# A nanobody against an actinomycete ATPase

A tryptophan sits in a loop of this ATPase from Actinomycetes, near a tyrosine, a methionine and a helical phenylalanine. Beside this nonpolar patch, a short helix runs into a glycine loop and then a strand. This is the site our nanobody faces.

Target sequence: MSTTKRYVVTRRIHAAPQDVFRVLADPARHKDTEPGDWVRDAIDPQPITDTGQIFAINMFLEQAGGHYVMHNRVTEYDEDRTIAWEPGLLDDAGNHSPGGWFWRYDLQPDGDATAVTLTYDWTDTPQSFADQIGGMPPFPEQFIAESLATLDRAVR

Starting nanobody: EVQLVESGGGLVQPGGSLRLSCAASGYTSSIDVMGWYRQAPGKGREFVAAINRGGDTYYADSVKGRFTISRDNSKNTVYLQMNSLRAEDTAVYYCAAKRGREFFFEYWGQGTQVTVSS

Backbone model:
């Protein structure tokens, strides 16, 4: 059976949509929005202001041989409402080739708080690549919930 | 291009040892990370161990304390010393390599069979 491959988790974060979005749109803050030591410092970070921007993050994953750099292309930008990016390979000519998975945050005002929905989708990740890295995603759905809890702490 | 050739697989009794080798040839100057993955029948490919150019090593939890990865940069060769082998270590072992600080492994060997049986 072929199915959409995604985790979708929602958390009510006690901050205004603008404050949540500002953290998500700032690659320099991304190391503070994920649990563990997977996401590290951004490389020459610039605020995200539109689709098509590429931002680079130092990453750590043992099955990648430790340190690597991931290049993320912004695919959705609707200020204070939606932001999304797709990790991929950036070649020397500046062409970004996505790996077929993405992160997407949707922000819905909820009184003095925000309902933040995080979608992690790997539907379009080629099976041959998923096999090479030991499967996608490299984490359970609980990691996505932990990611939102970490974001909650970072925005406060 | 880069070619990877594994050797050293075979049949061994539980508790035994094997040493795998993977020789890289071709345009090897850009290779940073080399490692080992394994695949048992009907299962996905599983990370085993990796080593970077600087000598940092990483292991799957299932093999820590039993397997040791090492590298001879002058020969572009990576080794996997496998001790205290168990039936669950039975798999085809693949050598892999990637350039620089890329996430994706670009080069893969043909694999070598390791069978652990009483």
């Amino acid at each position: 059976m072929s199915t959409t491959k995604r985790y979708v988790v929602t958390r009510r974060i006690h901050a205004a949509p603008q404050d949540v979005f500002r953290v998500l749109a700032d690659p320099a803050r991304h190391k503070d929005t994920e649990p563990g030591d997977w996401v590290r410092d951004a490389i020459d970070p610039q605020p995200i202001t539109d689709t098509g921007q590429i931002f680079a993050i130092n990453m750590f994953l043992e099955q990648a041989g430790g340190h690597y750099v991931m290049h993320n292309r912004v695919t959705e930008y609707d200020e204070d409402r939606t932001i999304a990016w797709e990790p991929g390979l950036l070649d020397d000519a500046g062409n970004h080739s996505p790996g077929g998975w993405f992160w997407r945050y949707d922000l819905q005002p909820d009184g003095d708080a925000t309902a933040v929905t995080l979608t992690y989708d790997w539907t379009d990740t080629p099976q041959s690549f998923a096999d090479q890295i030991g499967g996608m995603p490299p984490f359970p759905e609980q990691f996505i919930a932990e990611s939102l809890a970490t974001l909650d702490r970072a925005v406060r | 291009e880069v070619q990877l050739v594994e050797s050293g697989g075979g049949l061994v009794q539980p508790g035994g040892s094997l040493r795998l080798s993977c020789a890289a040839s071709g345009y090897t100057s850009s290779i940073d990370v080399m490692g080992w993955y394994r695949q048992a029948p009907g299962k996905g490919r599983e990370f085993v161990a990796a080593i970077n150019r600087g000598g940092d090593t990483y292991y799957a939890d299932s093999v820590k304390g039993r397997f040791t990865i090492s590298r001879d940069n002058s020969k572009n060769t990576v080794y996997l010393q496998m001790n205290s082998l168990r039936a669950e270590d039975t798999a085809v072992y693949y050598c892999a390599a990637k350039r620089g600080r890329e996430f994706f492994f670009e080069y893969w060997g043909q694999g070598t069979q390791v069978t652990v049986s009483s």

Every structure and outcome here is computed, and none comes from an assay. Numbering runs sequentially along each chain, with no antibody scheme. Substitutions are always in the binder, and each variant is compared with the parent, the best design so far.

## CDR3 and CDR2

Q: Where does the F103L variant land relative to the parent?

A: Above it, in predicted binding. The leucine, in CDR3, gives up target A64 but keeps target Y68, M70, W101 and I133. Binder Y37, in the framework, gains a hydrogen bond to the backbone of target Q132, and binder F104 reaches Q132 and I133. A smaller nonpolar side chain may let its neighbours settle closer. This becomes the parent.

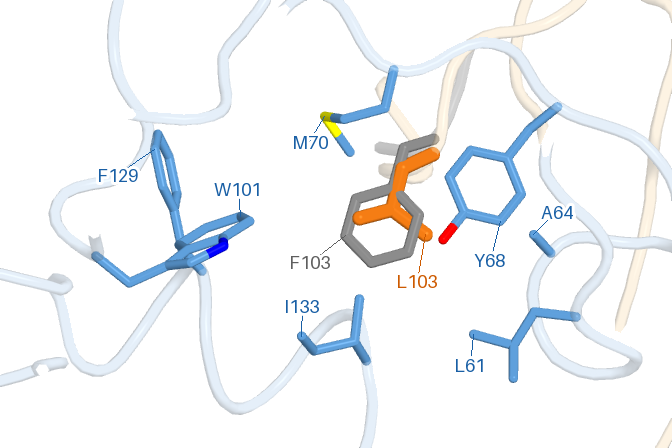
F103L among target Y68, M70, W101 and I133, with the old side chain gray, the new one orange and target residues blue. Here and below, any dashes link polar atoms that lie close in one sampled model; the text follows the consensus of the predictions, so the two can differ.

Q: Is the binder improved by Y58W with Y59F, in CDR2?

A: It appears not; predicted binding worsens sharply. In the parent, Y58 lies against target F60, E62, G65 and G66, while Y59 only grazes E62. The variant cannot be placed reliably, so no contacts explain the loss, though tryptophan may be too bulky here.

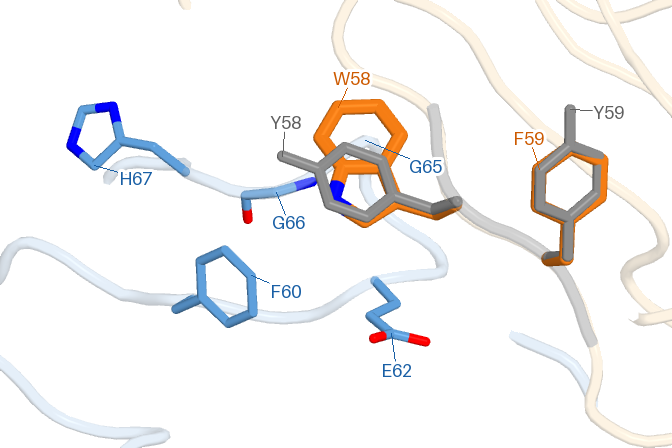
Y58W and Y59F, laid onto the parent's pose, near target F60, E62, G65 and G66.

Q: Does A50V with E102H hurt or help?

A: It helps, by prediction. In CDR2, A50 hardly reaches target G65, whereas valine rests on target Q63. In CDR3, histidine settles on target L89, which glutamate only brushed. Binder N52 and R101 gain hydrogen bonds to the target's G65 backbone and H67 respectively, though binder F104 leaves Q132 and I133. Closer packing may be responsible, but neither substitution is isolated. Both are carried forward.

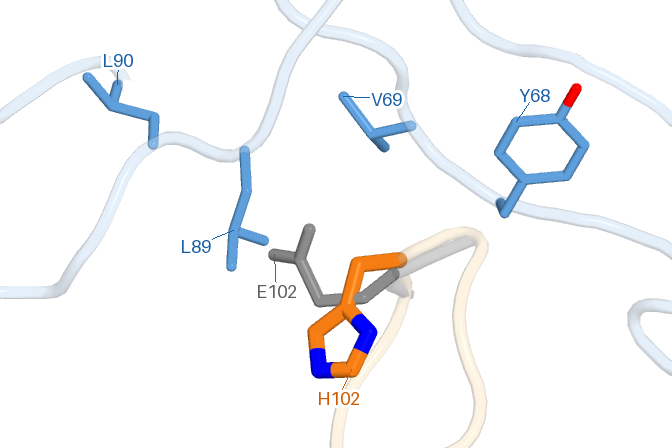
E102H beside target Y68, V69 and L89.

## Around the target's glycine loop

Q: Evaluate Y59V with K98T: better binder, worse binder, or equivalent?

A: A much worse predicted binder. K98, in CDR3, hydrogen-bonds to the backbone of target A64, and threonine is probably too short to do so. Neither new residue keeps a steady contact. Since Y59 contributes little directly, the lysine is the likelier loss.

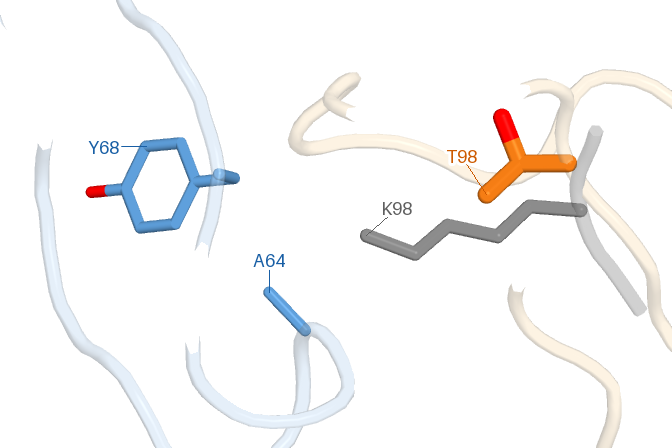
K98T near target A64 and Y68.

Q: Where does N52S with Y59V land?

A: Below the parent, in the prediction. Serine loses the hydrogen bond that N52, in CDR2, makes to the backbone of target G65, while V59 skims target E62 as tyrosine does. Reach may matter again, although Y59V is present in both of these losses.

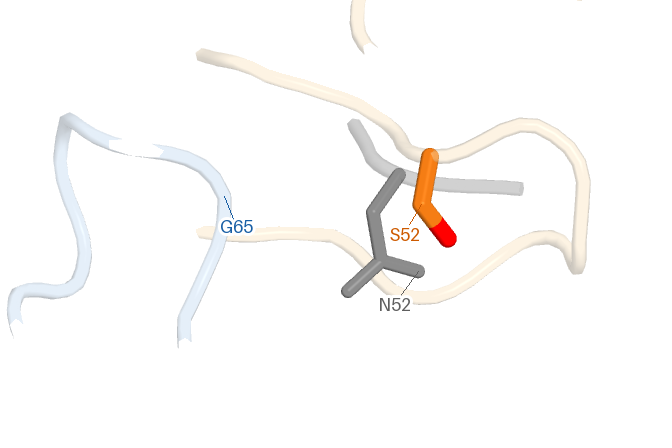
N52S near target G65.

Q: Is the binder improved by V50S with R101K?

A: It appears not; computed binding weakens. Serine trades packing on target Q63 for a hydrogen bond to the target's E62 backbone. Lysine, in CDR3, keeps the backbone pairing with target V69 but loses arginine's hydrogen bond to target H67. The new polar contact may be poor payment for valine's packing, but the effects cannot be separated.

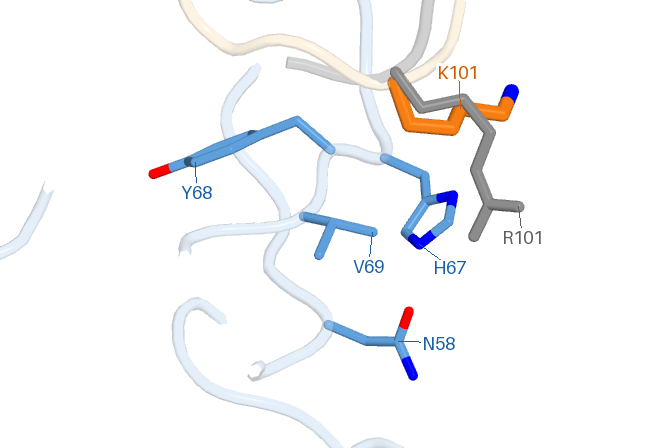
R101K beside target H67, Y68 and V69.

Q: Does Y58L with F104L hurt or help?

A: Neither, as modelled. L58 retains only target F60, and L104, in CDR3, keeps target F129 while exchanging L89 for Q132. Binder N52 loses its bond to target G65, but binder Y37 gains one. Such rearrangement may compensate for the missing rings. The parent stays.

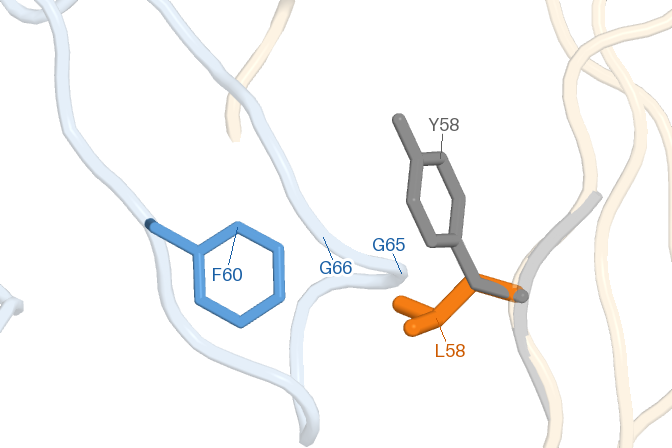
Y58L near target F60, G65 and G66, with the old binder laid onto the new pose.

## CDR3 along the target's strand

Q: Evaluate L103E with F105I: better, worse, or equivalent?

A: Far worse, by prediction. Glutamate keeps target Y68 but loses M70, W101 and I133, and binder R101 comes away from target H67 and V69. Position 105 makes only glancing contact before and after. The likely cost is putting a charge against a nonpolar patch.

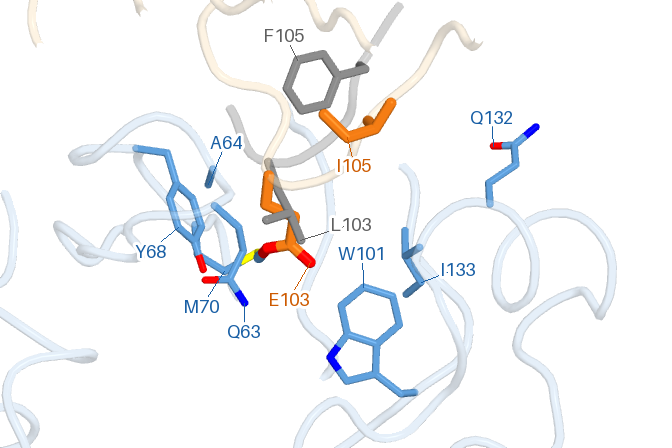
L103E and F105I near target Y68, M70, W101, Q132 and I133.

Q: Where does R99K land relative to the parent?

A: On par, in predicted binding. This CDR3 position stays positively charged, and neither side chain holds a steady contact with the target. The substitution is not kept.

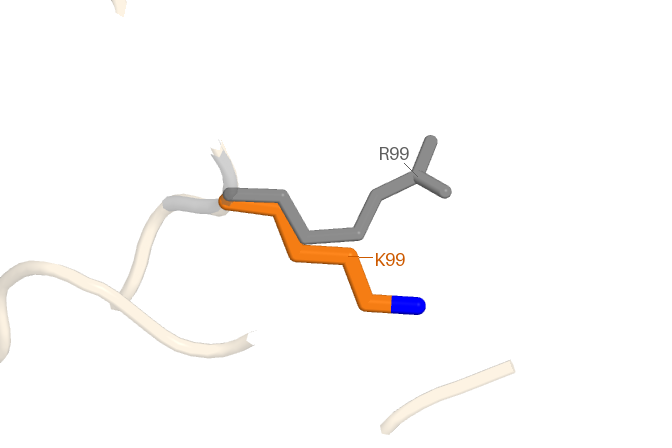
R99K, with no target residue close enough to be drawn.

Q: Is the binder improved by Y58S with F104N?

A: It appears not; predicted binding worsens. Serine hydrogen-bonds to target E62 but leaves F60, G65 and G66. Asparagine keeps target F129 and hydrogen-bonds to Q132, but leaves L89. Since leucines are tolerated at these positions, the pair seems to need nonpolar bulk more than hydrogen bonds.

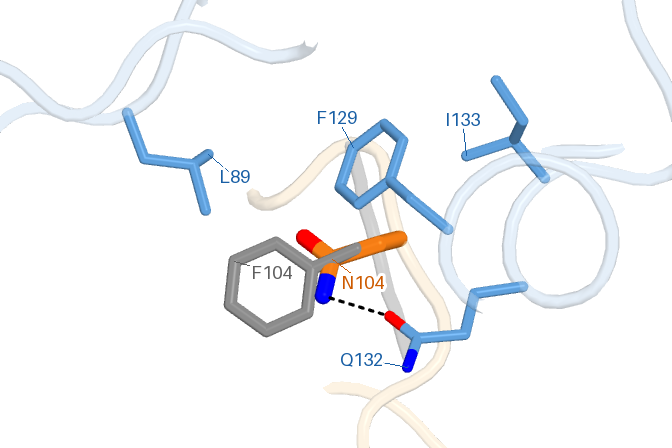
F104N near target L89, F129 and Q132.

Q: Does R101M hurt or help?

A: Neither, according to the model. Methionine loses the hydrogen bond to target H67, yet still lies against it and keeps the backbone pairing with target V69. Arginine's charge therefore looks dispensable. The parent is unchanged.

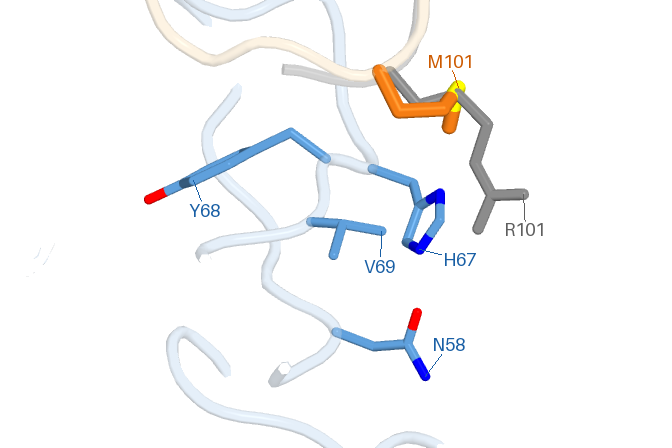
R101M beside target H67, Y68 and V69.

Q: Evaluate R99K with R101S: better, worse, or equivalent?

A: A better predicted binder. K99 now forms a salt bridge with target D92, where arginine had no steady partner. S101 leaves target H67 and rests on V69, preserving the backbone pairing. R99K alone changes little, so the gain needs the serine, by itself or in combination; its small size may let the loop shift toward D92. This is the new parent.

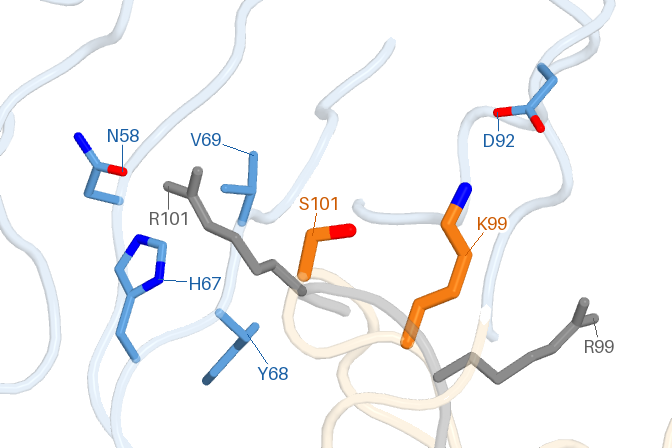
R101S and R99K near target H67, V69 and D92.

## The nonpolar patch and the neighbouring loop

Q: Where does L103M with F105L land?

A: Far below the parent, as computed. Methionine keeps target Y68 and M70 but trades W101 for F129, while L105 retains phenylalanine's contacts with target Q132. Binder K98 and Y37 lose their bonds to the backbones of target A64 and Q132 respectively. Altered packing may be unseating these neighbours.

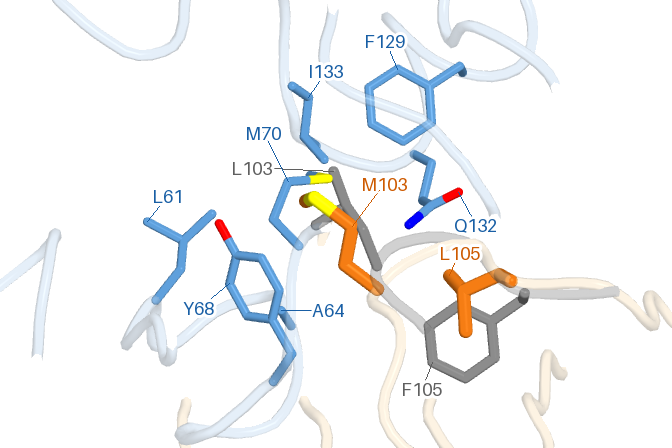
L103M and F105L near target Y68, M70, F129 and Q132.

Q: Is the binder improved by K98H with L103V?

A: It appears not; modelled binding falls steeply. Histidine keeps the hydrogen bond to target A64 but no longer packs there. Valine touches target A64 and Y68 and loses M70 and W101, probably for lack of length. Binder S101 also loses its pairing with target V69.

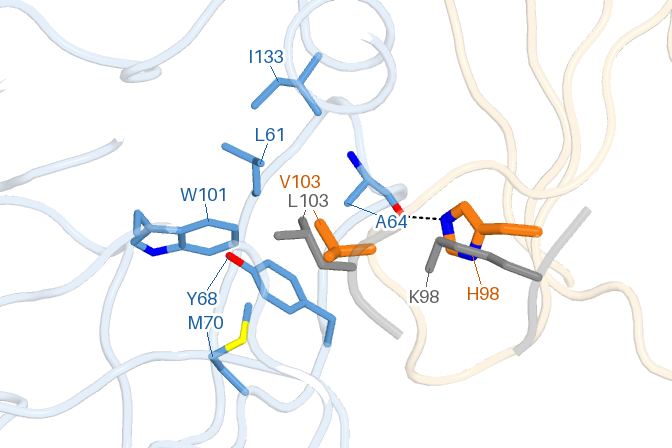
L103V and K98H near target A64, Y68, M70 and W101.

Q: Does N52S with Y58V hurt or help?

A: It is predicted to hurt badly. Serine again loses the bond to the backbone of target G65. Valine contacts target E62 and Q63 but abandons F60, G65 and G66. Together they appear to loosen CDR2's hold on the glycine loop.

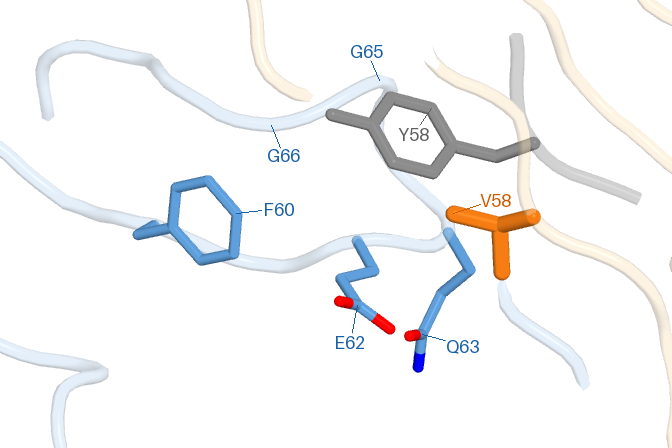
Y58V near target F60, E62, Q63, G65 and G66.

Q: Evaluate K98R with G100I: better, worse, or equivalent?

A: Much worse, in the prediction. Arginine hydrogen-bonds to the backbones of target A64 and H67 but stops packing on A64. Isoleucine lies against H67, which glycine only brushed, and pairs with the backbone of target V69. These contacts do not explain the loss; CDR3 may need glycine's flexibility or lysine's fit.

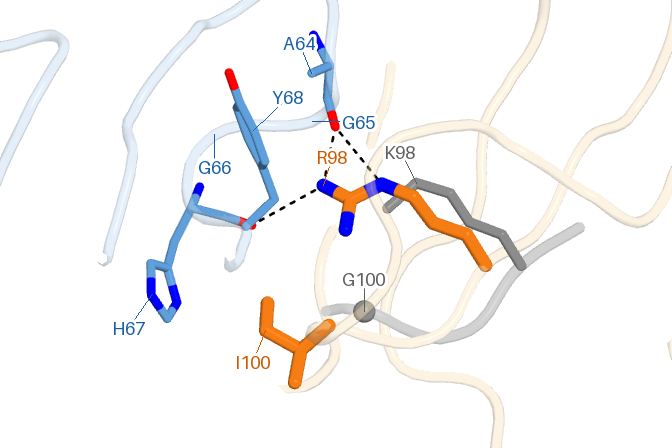
K98R and G100I near target A64, H67 and Y68.

Q: Where does V50A with L103M land?

A: Far below the parent in predicted binding. Alanine scarcely reaches target G65, where valine now packs, and binder N52 loses its bond there. Methionine keeps target Y68, M70 and W101 and adds I133, so lost contacts point toward position 50. Still, both variants containing L103M fare badly.

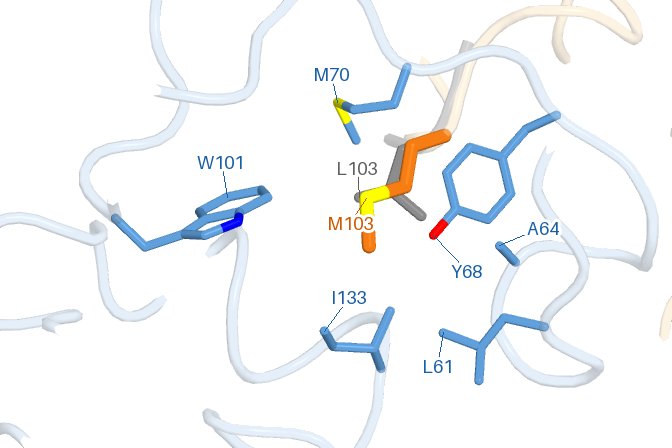
L103M among target Y68, M70, W101 and I133.

Q: Is the binder improved by L103F with F104Y?

A: It appears not; computed binding worsens. F103 keeps leucine's partners and adds target G88, L89 and F129, while Y104 keeps F129 and trades target W101 and Q132 for L89. Binder Y37 and F105 lose their hydrogen bonds to Q132. The extra bulk may hold the binder off that helix, consistent with the earlier gain from F103L.

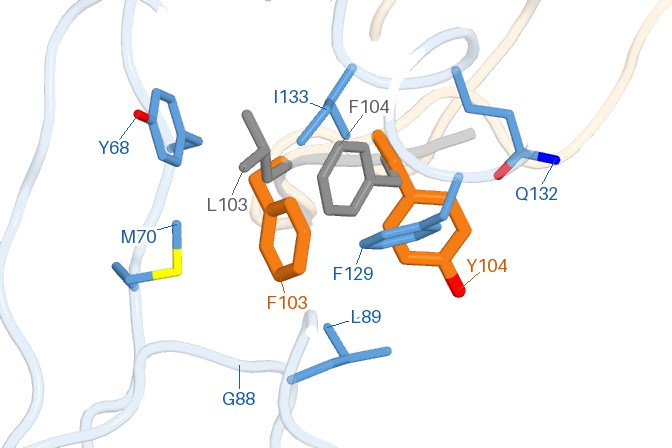
L103F and F104Y near target Y68, M70, L89, F129 and Q132.

## What the target wants

The best design carries A50V, R99K, R101S, E102H and F103L. It is predicted to bind far better than the start, with a confidently modelled interface.

Final nanobody: EVQLVESGGGLVQPGGSLRLSCAASGYTSSIDVMGWYRQAPGKGREFVAVINRGGDTYYADSVKGRFTISRDNSKNTVYLQMNSLRAEDTAVYYCAAKKGSHLFFEYWGQGTQVTVSS

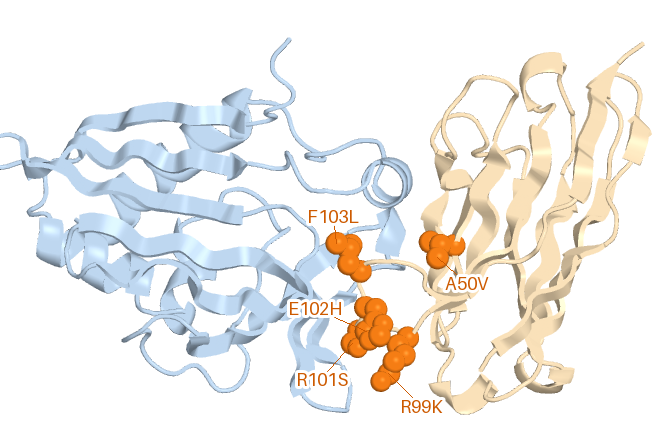
The final complex, with the target pale blue, the binder pale orange and the substituted side chains as orange spheres.

The predictions favor leucine at binder position 103, against target Y68, M70 and W101, with a nonpolar neighbour at 104 on target F129. Binder Y37, F105 and W108 gather around target Q132. At the glycine loop, they favor binder V50 and Y58 for packing, with N52 and K98 long enough to hydrogen-bond to the target's backbone. Along CDR3, they favor H102 on target L89, and a small S101 paired with target V69 together with K99 reaching target D92.

They disfavor charge or a change of size at 103, small polar replacements at 50, 52, 58 and 104, and replacing K98 or G100, although most of these warnings rest on paired substitutions. Added contacts alone do not ensure better predicted binding.